The target is an ACT domain protein from Archaea.

Target sequence: MATISNIGELLKKMQPELRDGKFYFCSVEPSQLMSLASLLDCVLCIQREKEGLSVVFSEDAKESMETICSKKIIGPFALITLNVHSDLLAVGFLAKITAALAKEGISANAMSAYHHDHLLVPYGLKGDAMGALKALGN

Starting minibinder sequence: GPPEQEVDVILDATPDELEERARFFVALWRALSGEDVPITVTRNADGSVTAQFGETKRATYRKRRR

Folding the sequences together gives this model.
């Protein structure tokens, strides 16, 4: 099927882009949501979970978020955008990417979005992650 | 008395854009907060916009000064 051959093409056309800056994860109680109103320009993602709101945010909000988060802030991460158009139905694309990173000892948190896939990797490993991704696209 | 929680949101935006941003946050807050309280959005005389969430919470959206 054409979709299987598309995975190989997706890897070759992946065009990973390392975004500027540091990003962080934390959990926010819904009762603290008002505190995010002034920080939304720094918020990359909000996801509802039964334990609270999972929030990914840029370093510009870190000081403010330290008083808002209900759990330990996790980070810093680097953000890598895969500039190839996301195919939410493509089987195996993110699996191959995360497996390649894991083989190099690199933890990745993948965010599958409508237009593109994005990866959060430990900030200190951003160079190694970019190298592994570029090698995968050979 | 004054609300228990008050947040100022400063944007380089017109009054229409301030209201749009306030109503966006109201929608987000309704979806995620778990609270079922009355919400009002008011455009103030100075062009700022206030979203009041029940009696205890308020966000005011103001234009950034030059």
């Amino acid at each position: 099927m054409a979709t299987i051959s598309n995975i190989g093409e997706l890897l070759k056309k992946m065009q990973p882009e390392l975004r500027d800056g540091k990003f962080y994860f934390c959990s926010v109680e819904p009762s603290q949501l008002m505190s995010l109103a002034s920080l939304l320009d720094c918020v990359l993602c909000i996801q509802r979970e039964k334990e609270g709101l999972s929030v990914v945010f840029s370093e510009d909000a870190k000081e403010s978020m330290e008083t808002i988060c209900s759990k330990k802030i996790i980070g810093p991460f680097a953000l890598i955008t895969l500039n190839v158009h996301s195919d939410l139905l493509a089987v195996g694309f993110l699996a191959k990417i995360t497996a390649a990173l894991a083989k190099e000892g690199i933890s990745a948190n993948a965010m599958s979005a409508y237009h593109h896939d994005h990866l959060l990797v430990p900030y200190g490993l951003k160079g190694d992650a970019m190298g592994a991704l570029k090698a995968l696209g050979n | 008395g004054p609300p228990e929680q008050e947040v100022d949101v400063i944007l380089d935006a017109t009054p229409d854009e301030l209201e749009e941003r306030a109503r966006f946050f109201v929608a987000l807050w309704r979806a995620l907060s778990g609270e079922d309280v009355p919400i009002t959005v008011t455009r103030n005389a100075d062009g700022s916009v206030t979203a009041q969430f029940g009696e205890t919470k308020r966000a005011t959206y103001r234009k950034r000064r030059r």

All structures and binding outcomes described here are predicted by computation; none has been measured in a laboratory.

## Round 1: Leu32Val

Leu32, on the binder's helix, rests against the target's Arg48 and Leu53. Shortening it to valine leaves the ranking about the same, and the parent sequence, the best design so far, is retained. Val32 keeps the contact with Leu53 and exchanges Arg48 for target Leu33, so the new packing may offset what is lost.

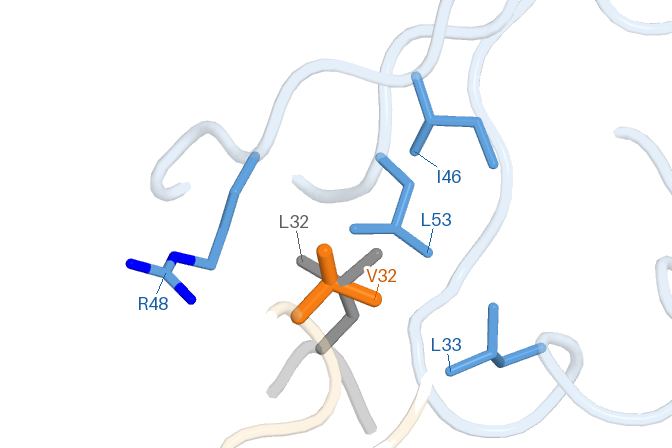
Leu32Val beside target Leu33, Ile46, Arg48 and Leu53, with the old side chain in gray, the new one in orange and target residues in blue. In every panel, a dashed line is a polar contact in that particular model; the text goes by what most predictions agree on, which may be fewer bonds.

## Round 2: Ala31Ile

The binder's Ala31, whose backbone forms a hydrogen bond with target Arg48, becomes a bulkier isoleucine. The variant ranks level with the parent sequence and is not kept. Ile31 makes the same bond, which needs no particular side chain, and its extra carbons find no new partner.

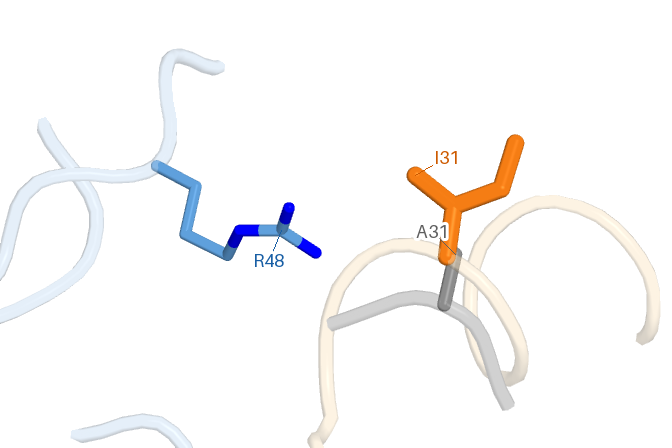
Ala31Ile near target Arg48.

## Round 3: Tyr61Lys

Tyr61, on the binder's fourth strand, only grazes target Ala37. With lysine in its place, the design ranks far worse and has no reliable predicted placement on the target. So light a contact hardly explains the loss; the aromatic ring may instead support the binder's own fold.

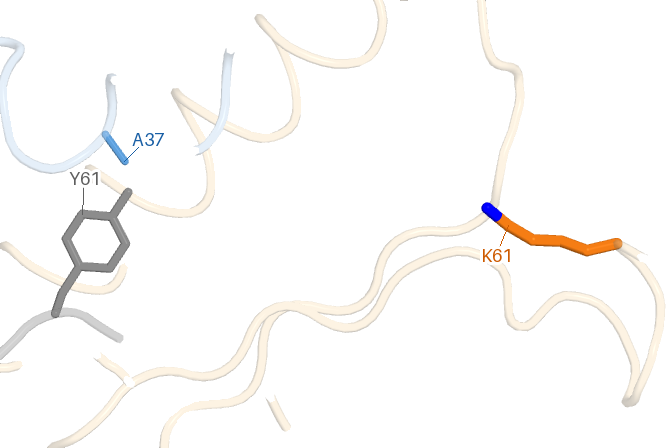
Tyr61Lys overlaid on the parent's pose, near target Ala37.

## Round 4: Arg21Lys and Arg58Val

Two binder arginines change together. Arg21, on the helix, forms a salt bridge with target Asp41, while Arg58, on the fourth strand, brushes target Met34. The pair of edits ranks worse, and the binding arrangement becomes uncertain. Lysine keeps the positive charge but lacks arginine's reach and broad hydrogen-bonding group, which may matter at Asp41, though either edit could be responsible.

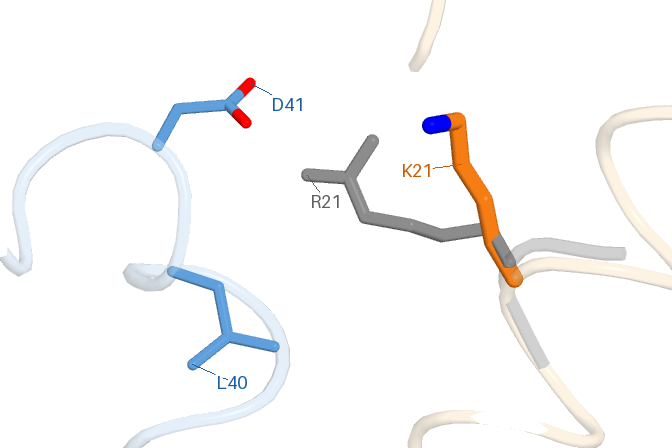
Arg21Lys overlaid on the parent's pose, beside target Leu40 and Asp41.

## Round 5: Trp29Ala

Trp29 extends from the binder's helix onto target Leu33 and Met34, and this edit cuts it back to a methyl group. The result ranks worse. No dependable complex emerges, probably because alanine is too small to cover these hydrophobic side chains.

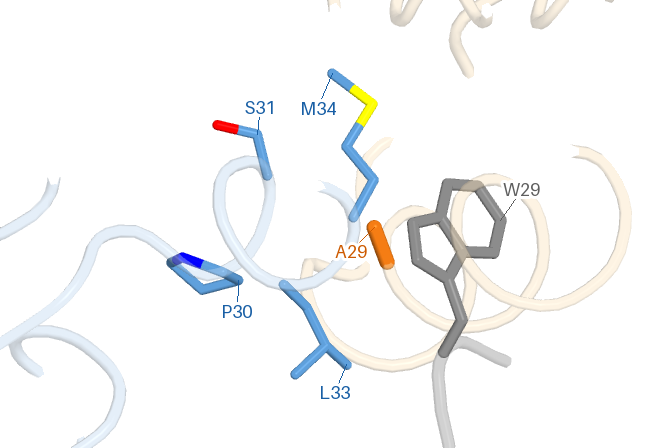
Trp29Ala with target Pro30, Ser31, Leu33 and Met34.

## Round 6: Arg21Tyr

The binder's Arg21, the salt-bridge partner of target Asp41, is now replaced alone, by tyrosine. This design ranks worse than the parent sequence, and its position on the target is unresolved. A neutral ring cannot reproduce the ion pair, which is a likely cause, although round 4 leaves open whether charge alone would suffice.

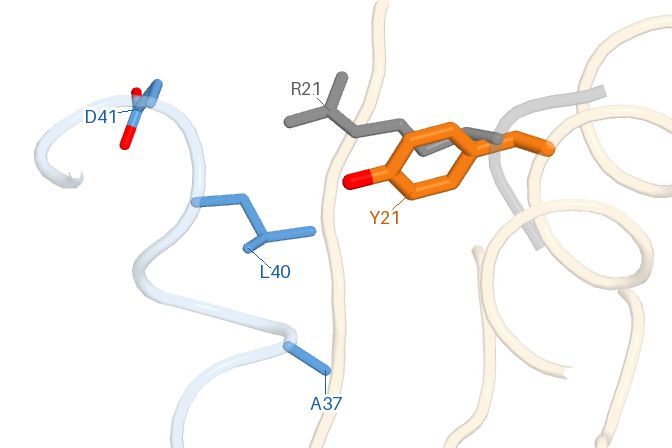
Arg21Tyr with target Ala37, Leu40 and Asp41.

## Round 7: Phe24Arg

Phe24 lies on the binder's helix and has no lasting contact with the target. Changing it to arginine gives a design that ranks better and becomes the parent sequence.

Arg24 has no steady partner on the target either. Elsewhere, binder Leu32 gains packing against target Leu33, and binder Gln5 loses a hydrogen bond to target Ser35. These shifts do not clearly explain the gain, though a charged side chain may suit a position outside the interface better than a hydrophobic ring.

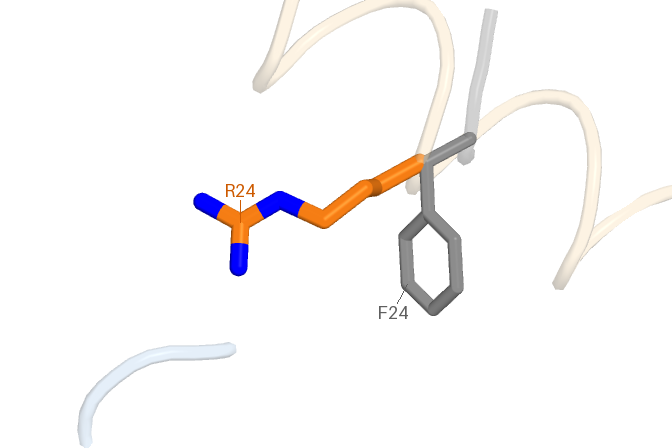
Phe24Arg, with no target residue near enough to be drawn.

## Round 8: Leu28Arg

Leu28, on the binder's helix, sits against target Leu40 and Ile46. An arginine here ranks far worse, leaving no trustworthy model of the complex. Unlike position 24, this site faces hydrocarbon side chains, where a charged group would probably shed water without finding a compensating partner.

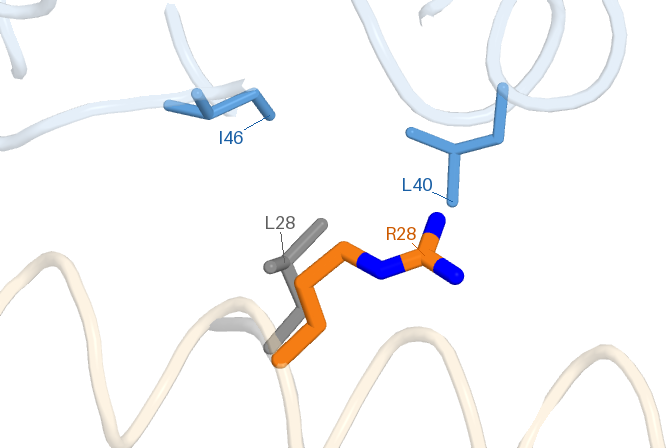
Leu28Arg overlaid on the parent's pose, beside target Leu40 and Ile46.

## Round 9: Phe53Tyr

This edit adds a hydroxyl to Phe53, which reaches from the binder's third strand to target Met34. The variant ranks far worse, and its docking is uncertain. The ring may occupy a snug, nonpolar space that offers the hydroxyl neither room nor a hydrogen bond.

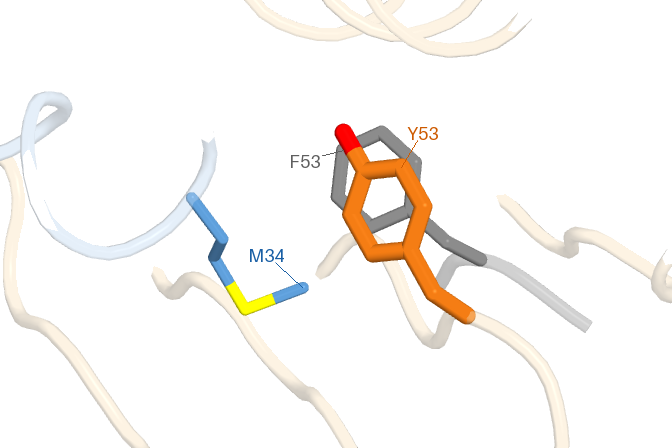
Phe53Tyr next to target Met34.

## Round 10: Arg21Lys and Arg58Phe

Lysine again replaces binder Arg21 at the salt bridge with target Asp41, while phenylalanine replaces binder Arg58 at the fringe of target Met34. Together they rank far worse, with no settled binding arrangement. A disturbed salt bridge would fit rounds 4 and 6 as well, but both lysine variants also lose Arg58, so the effects cannot be separated.

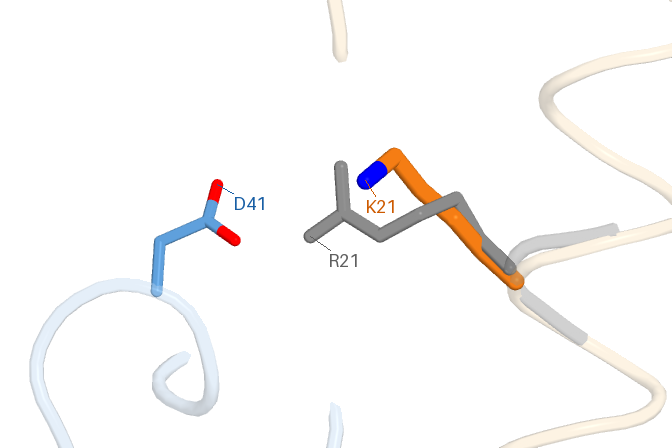
Arg21Lys overlaid on the parent's pose, near target Asp41.

## Round 11: Tyr61Trp

The binder's Tyr61, in glancing contact with target Ala37, becomes tryptophan. The ranking is essentially unchanged, and the parent sequence keeps tyrosine. Trp61 touches Ala37 just as lightly. Set beside the lysine of round 3, this suggests that the position favors an aromatic side chain, perhaps for packing within the binder.

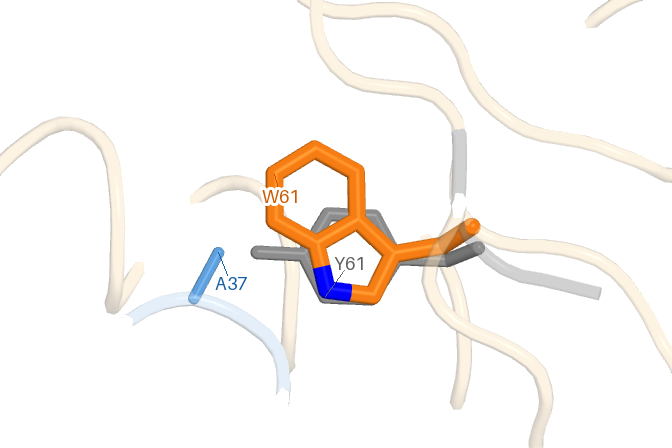
Tyr61Trp near target Ala37.

## Round 12: Phe25Met

Phe25, on the binder's helix, nestles among target Leu33, Met34, Ala37 and Leu40. Substituting methionine makes the design rank far worse, and the binder can no longer be placed with confidence. Methionine is also hydrophobic, but it is narrow and flexible, so this patch appears to need the breadth and rigidity of a ring.

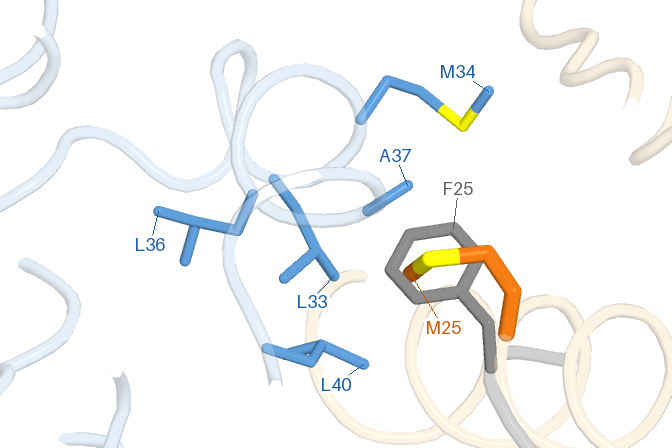
Phe25Met overlaid on the parent's pose, among target Leu33, Met34, Leu36, Ala37 and Leu40.

## Round 13: Leu28Ile

The binder's Leu28, in contact with target Leu40 and Ile46, is exchanged for its isomer isoleucine. The design ranks better, and the edit joins Phe24Arg in the parent sequence. Ile28 keeps the contact with Leu40 but not with Ile46, so added contacts do not account for the gain. Branching closer to the backbone may fit the space better while preserving the nonpolar character that arginine lacks.

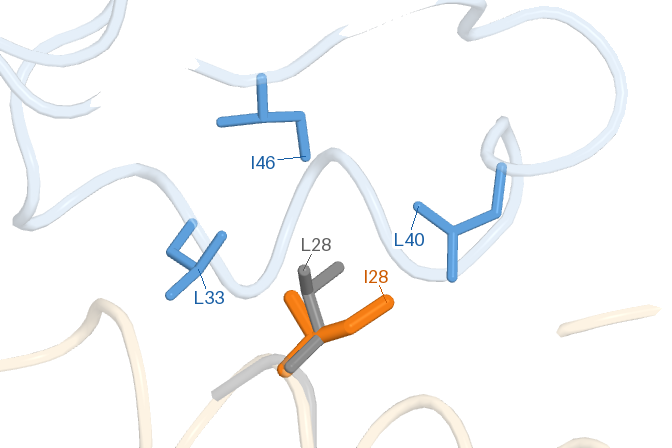
Leu28Ile with target Leu33, Leu40 and Ile46.

## Round 14: Val9Gln and Ala31Lys

Val9, on the binder's first strand, lies against target Ala37 and Ser38, and binder Ala31 bonds through its backbone to target Arg48. With glutamine and lysine at these respective sites, the design ranks far worse and lacks a well-defined complex. Because position 31 accepts a larger residue in round 2, suspicion falls on the longer, polar glutamine, but neither edit is tested alone.

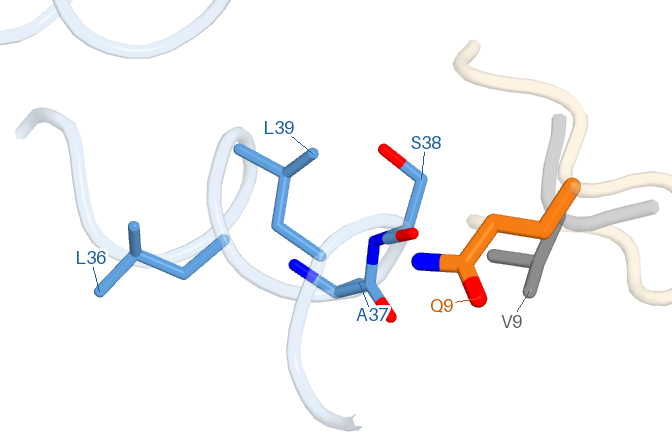
Val9Gln overlaid on the parent's pose, beside target Leu36, Ala37, Ser38 and Leu39.

## Round 15: Gln5Val

Gln5, also on the binder's first strand, leans on target Met34. The valine variant ranks far worse, and its orientation on the target is in doubt. Although valine generally suits strands and hydrophobic neighbors, it may be too short here, and it gives up an amide capable of hydrogen bonding.

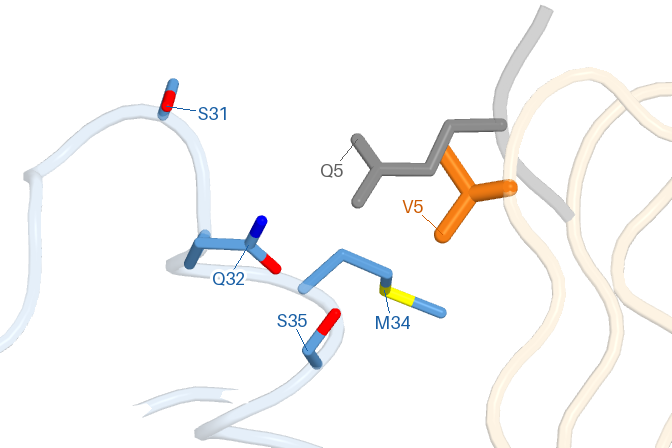
Gln5Val with target Ser31, Gln32, Met34 and Ser35.

## Round 16: Trp29Phe

Phenylalanine replaces the binder's Trp29, which covers target Leu33 and Met34. This edit ranks better and is carried forward. Phe29 packs against Met34, and binder Gln5 gains a hydrogen bond to the backbone of target Ser31. The smaller ring may let the two surfaces settle together while retaining the hydrophobic bulk that alanine lacks in round 5.

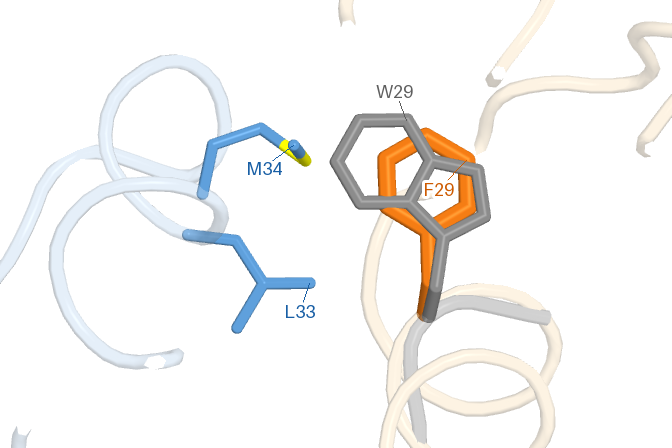
Trp29Phe beside target Leu33 and Met34.

## Round 17: Ala31Arg and Leu32Val

Two neighbors on the binder's helix change together. In the current parent sequence, Ala31 makes its backbone hydrogen bond to target Arg48, and Leu32 contacts target Ile46. The combination ranks better, and both edits are kept.

Arg31 forms a hydrogen bond to the backbone of Ile46 in place of the bond to Arg48, while Val32 fits against target Leu33, Ile46 and Leu53. Leu32Val alone is neutral in round 1, which hints at a role for the arginine. That round has a different parent sequence, however, so the gain could come from either edit or from both.

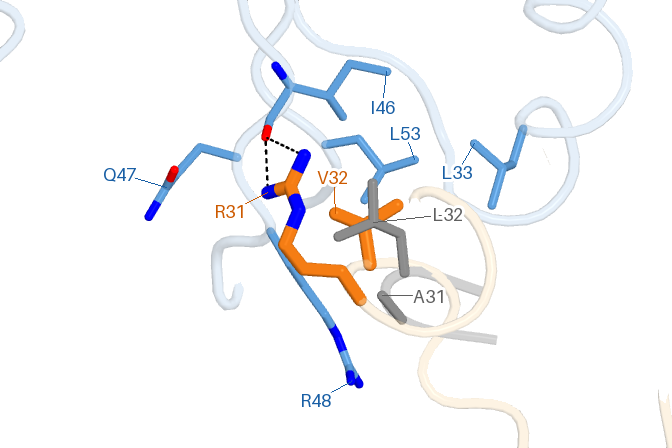
Ala31Arg and Leu32Val with target Leu33, Ile46, Gln47, Arg48 and Leu53.

## Round 18: Ser33Thr

Ser33, in the loop after the binder's helix, skims target Leu33 and Arg48. Threonine at this site ranks worse, so serine stays. Thr33 makes the same faint contacts, which leaves the loss unexplained at the interface; its branched side chain may suit the loop's shape less well.

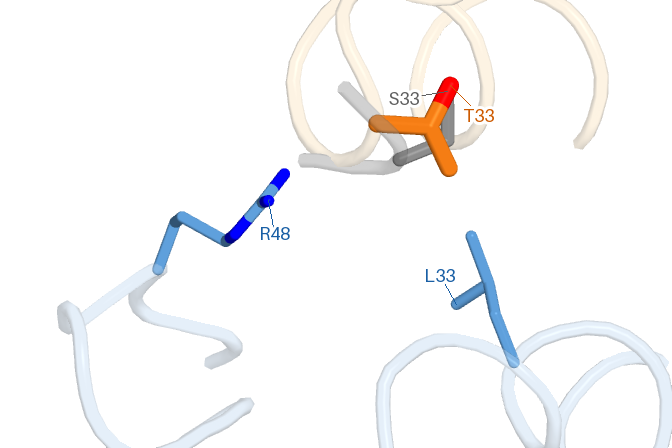
Ser33Thr near target Leu33 and Arg48.

## The resulting design

The best design overall comes from round 17. It carries Phe24Arg, Leu28Ile, Trp29Phe, Ala31Arg and Leu32Val, ranks far better than the starting minibinder, and has a confidently predicted interface.

Final sequence: GPPEQEVDVILDATPDELEERARRFVAIFRRVSGEDVPITVTRNADGSVTAQFGETKRATYRKRRR

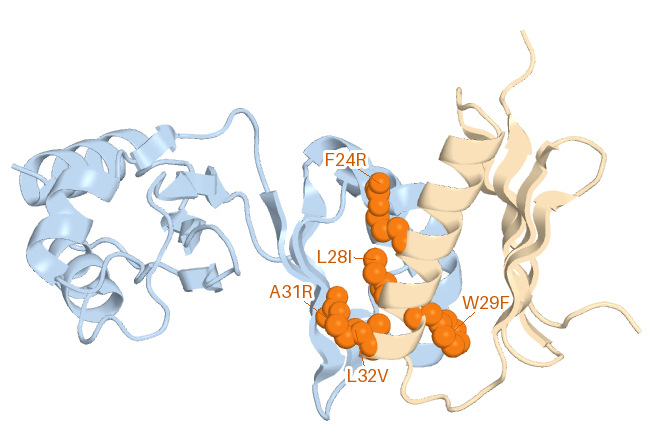
The whole final complex, with the target in pale blue, the binder in pale orange and side chains that differ from the start as orange spheres.

## What this target wants from a binder

The predictions favor closely fitted nonpolar side chains over the target's helical residues Leu33, Met34, Ala37 and Leu40. The binder's Phe25 spans this patch, and methionine is a poor substitute. Beside it, position 28 does best with isoleucine against Leu40, and position 29 with phenylalanine, which reaches both Leu33 and Met34 in the final complex. From the binder's strands, Gln5, Val7, Phe53 and Lys57 gather around target Met34, while Val9 covers target Ala37 and Ser38. Binder Val32 extends the packing to the target's strand residues Ile46 and Leu53.

Around this center, the favored design uses long polar side chains. Binder Arg21 pairs with target Asp41, Gln5 bonds to the backbone of target Ser31, and Arg31 bonds to the backbone of target Ile46. Binder positions with little or no target contact also count: the predictions prefer arginine to phenylalanine at 24, serine to threonine at 33, and an aromatic ring to lysine at 61.

The predictions argue against placing a charge at binder position 28, adding a hydroxyl to Phe53, removing the ring at 25 or 29, shortening Gln5 to valine, or giving up Arg21. Glutamine at position 9 is also suspect, though it is tested only in a pair. Chemical similarity alone is an unreliable guide at this surface, since Leu28Ile and Trp29Phe improve predicted binding while the equally conservative Phe53Tyr sharply worsens it.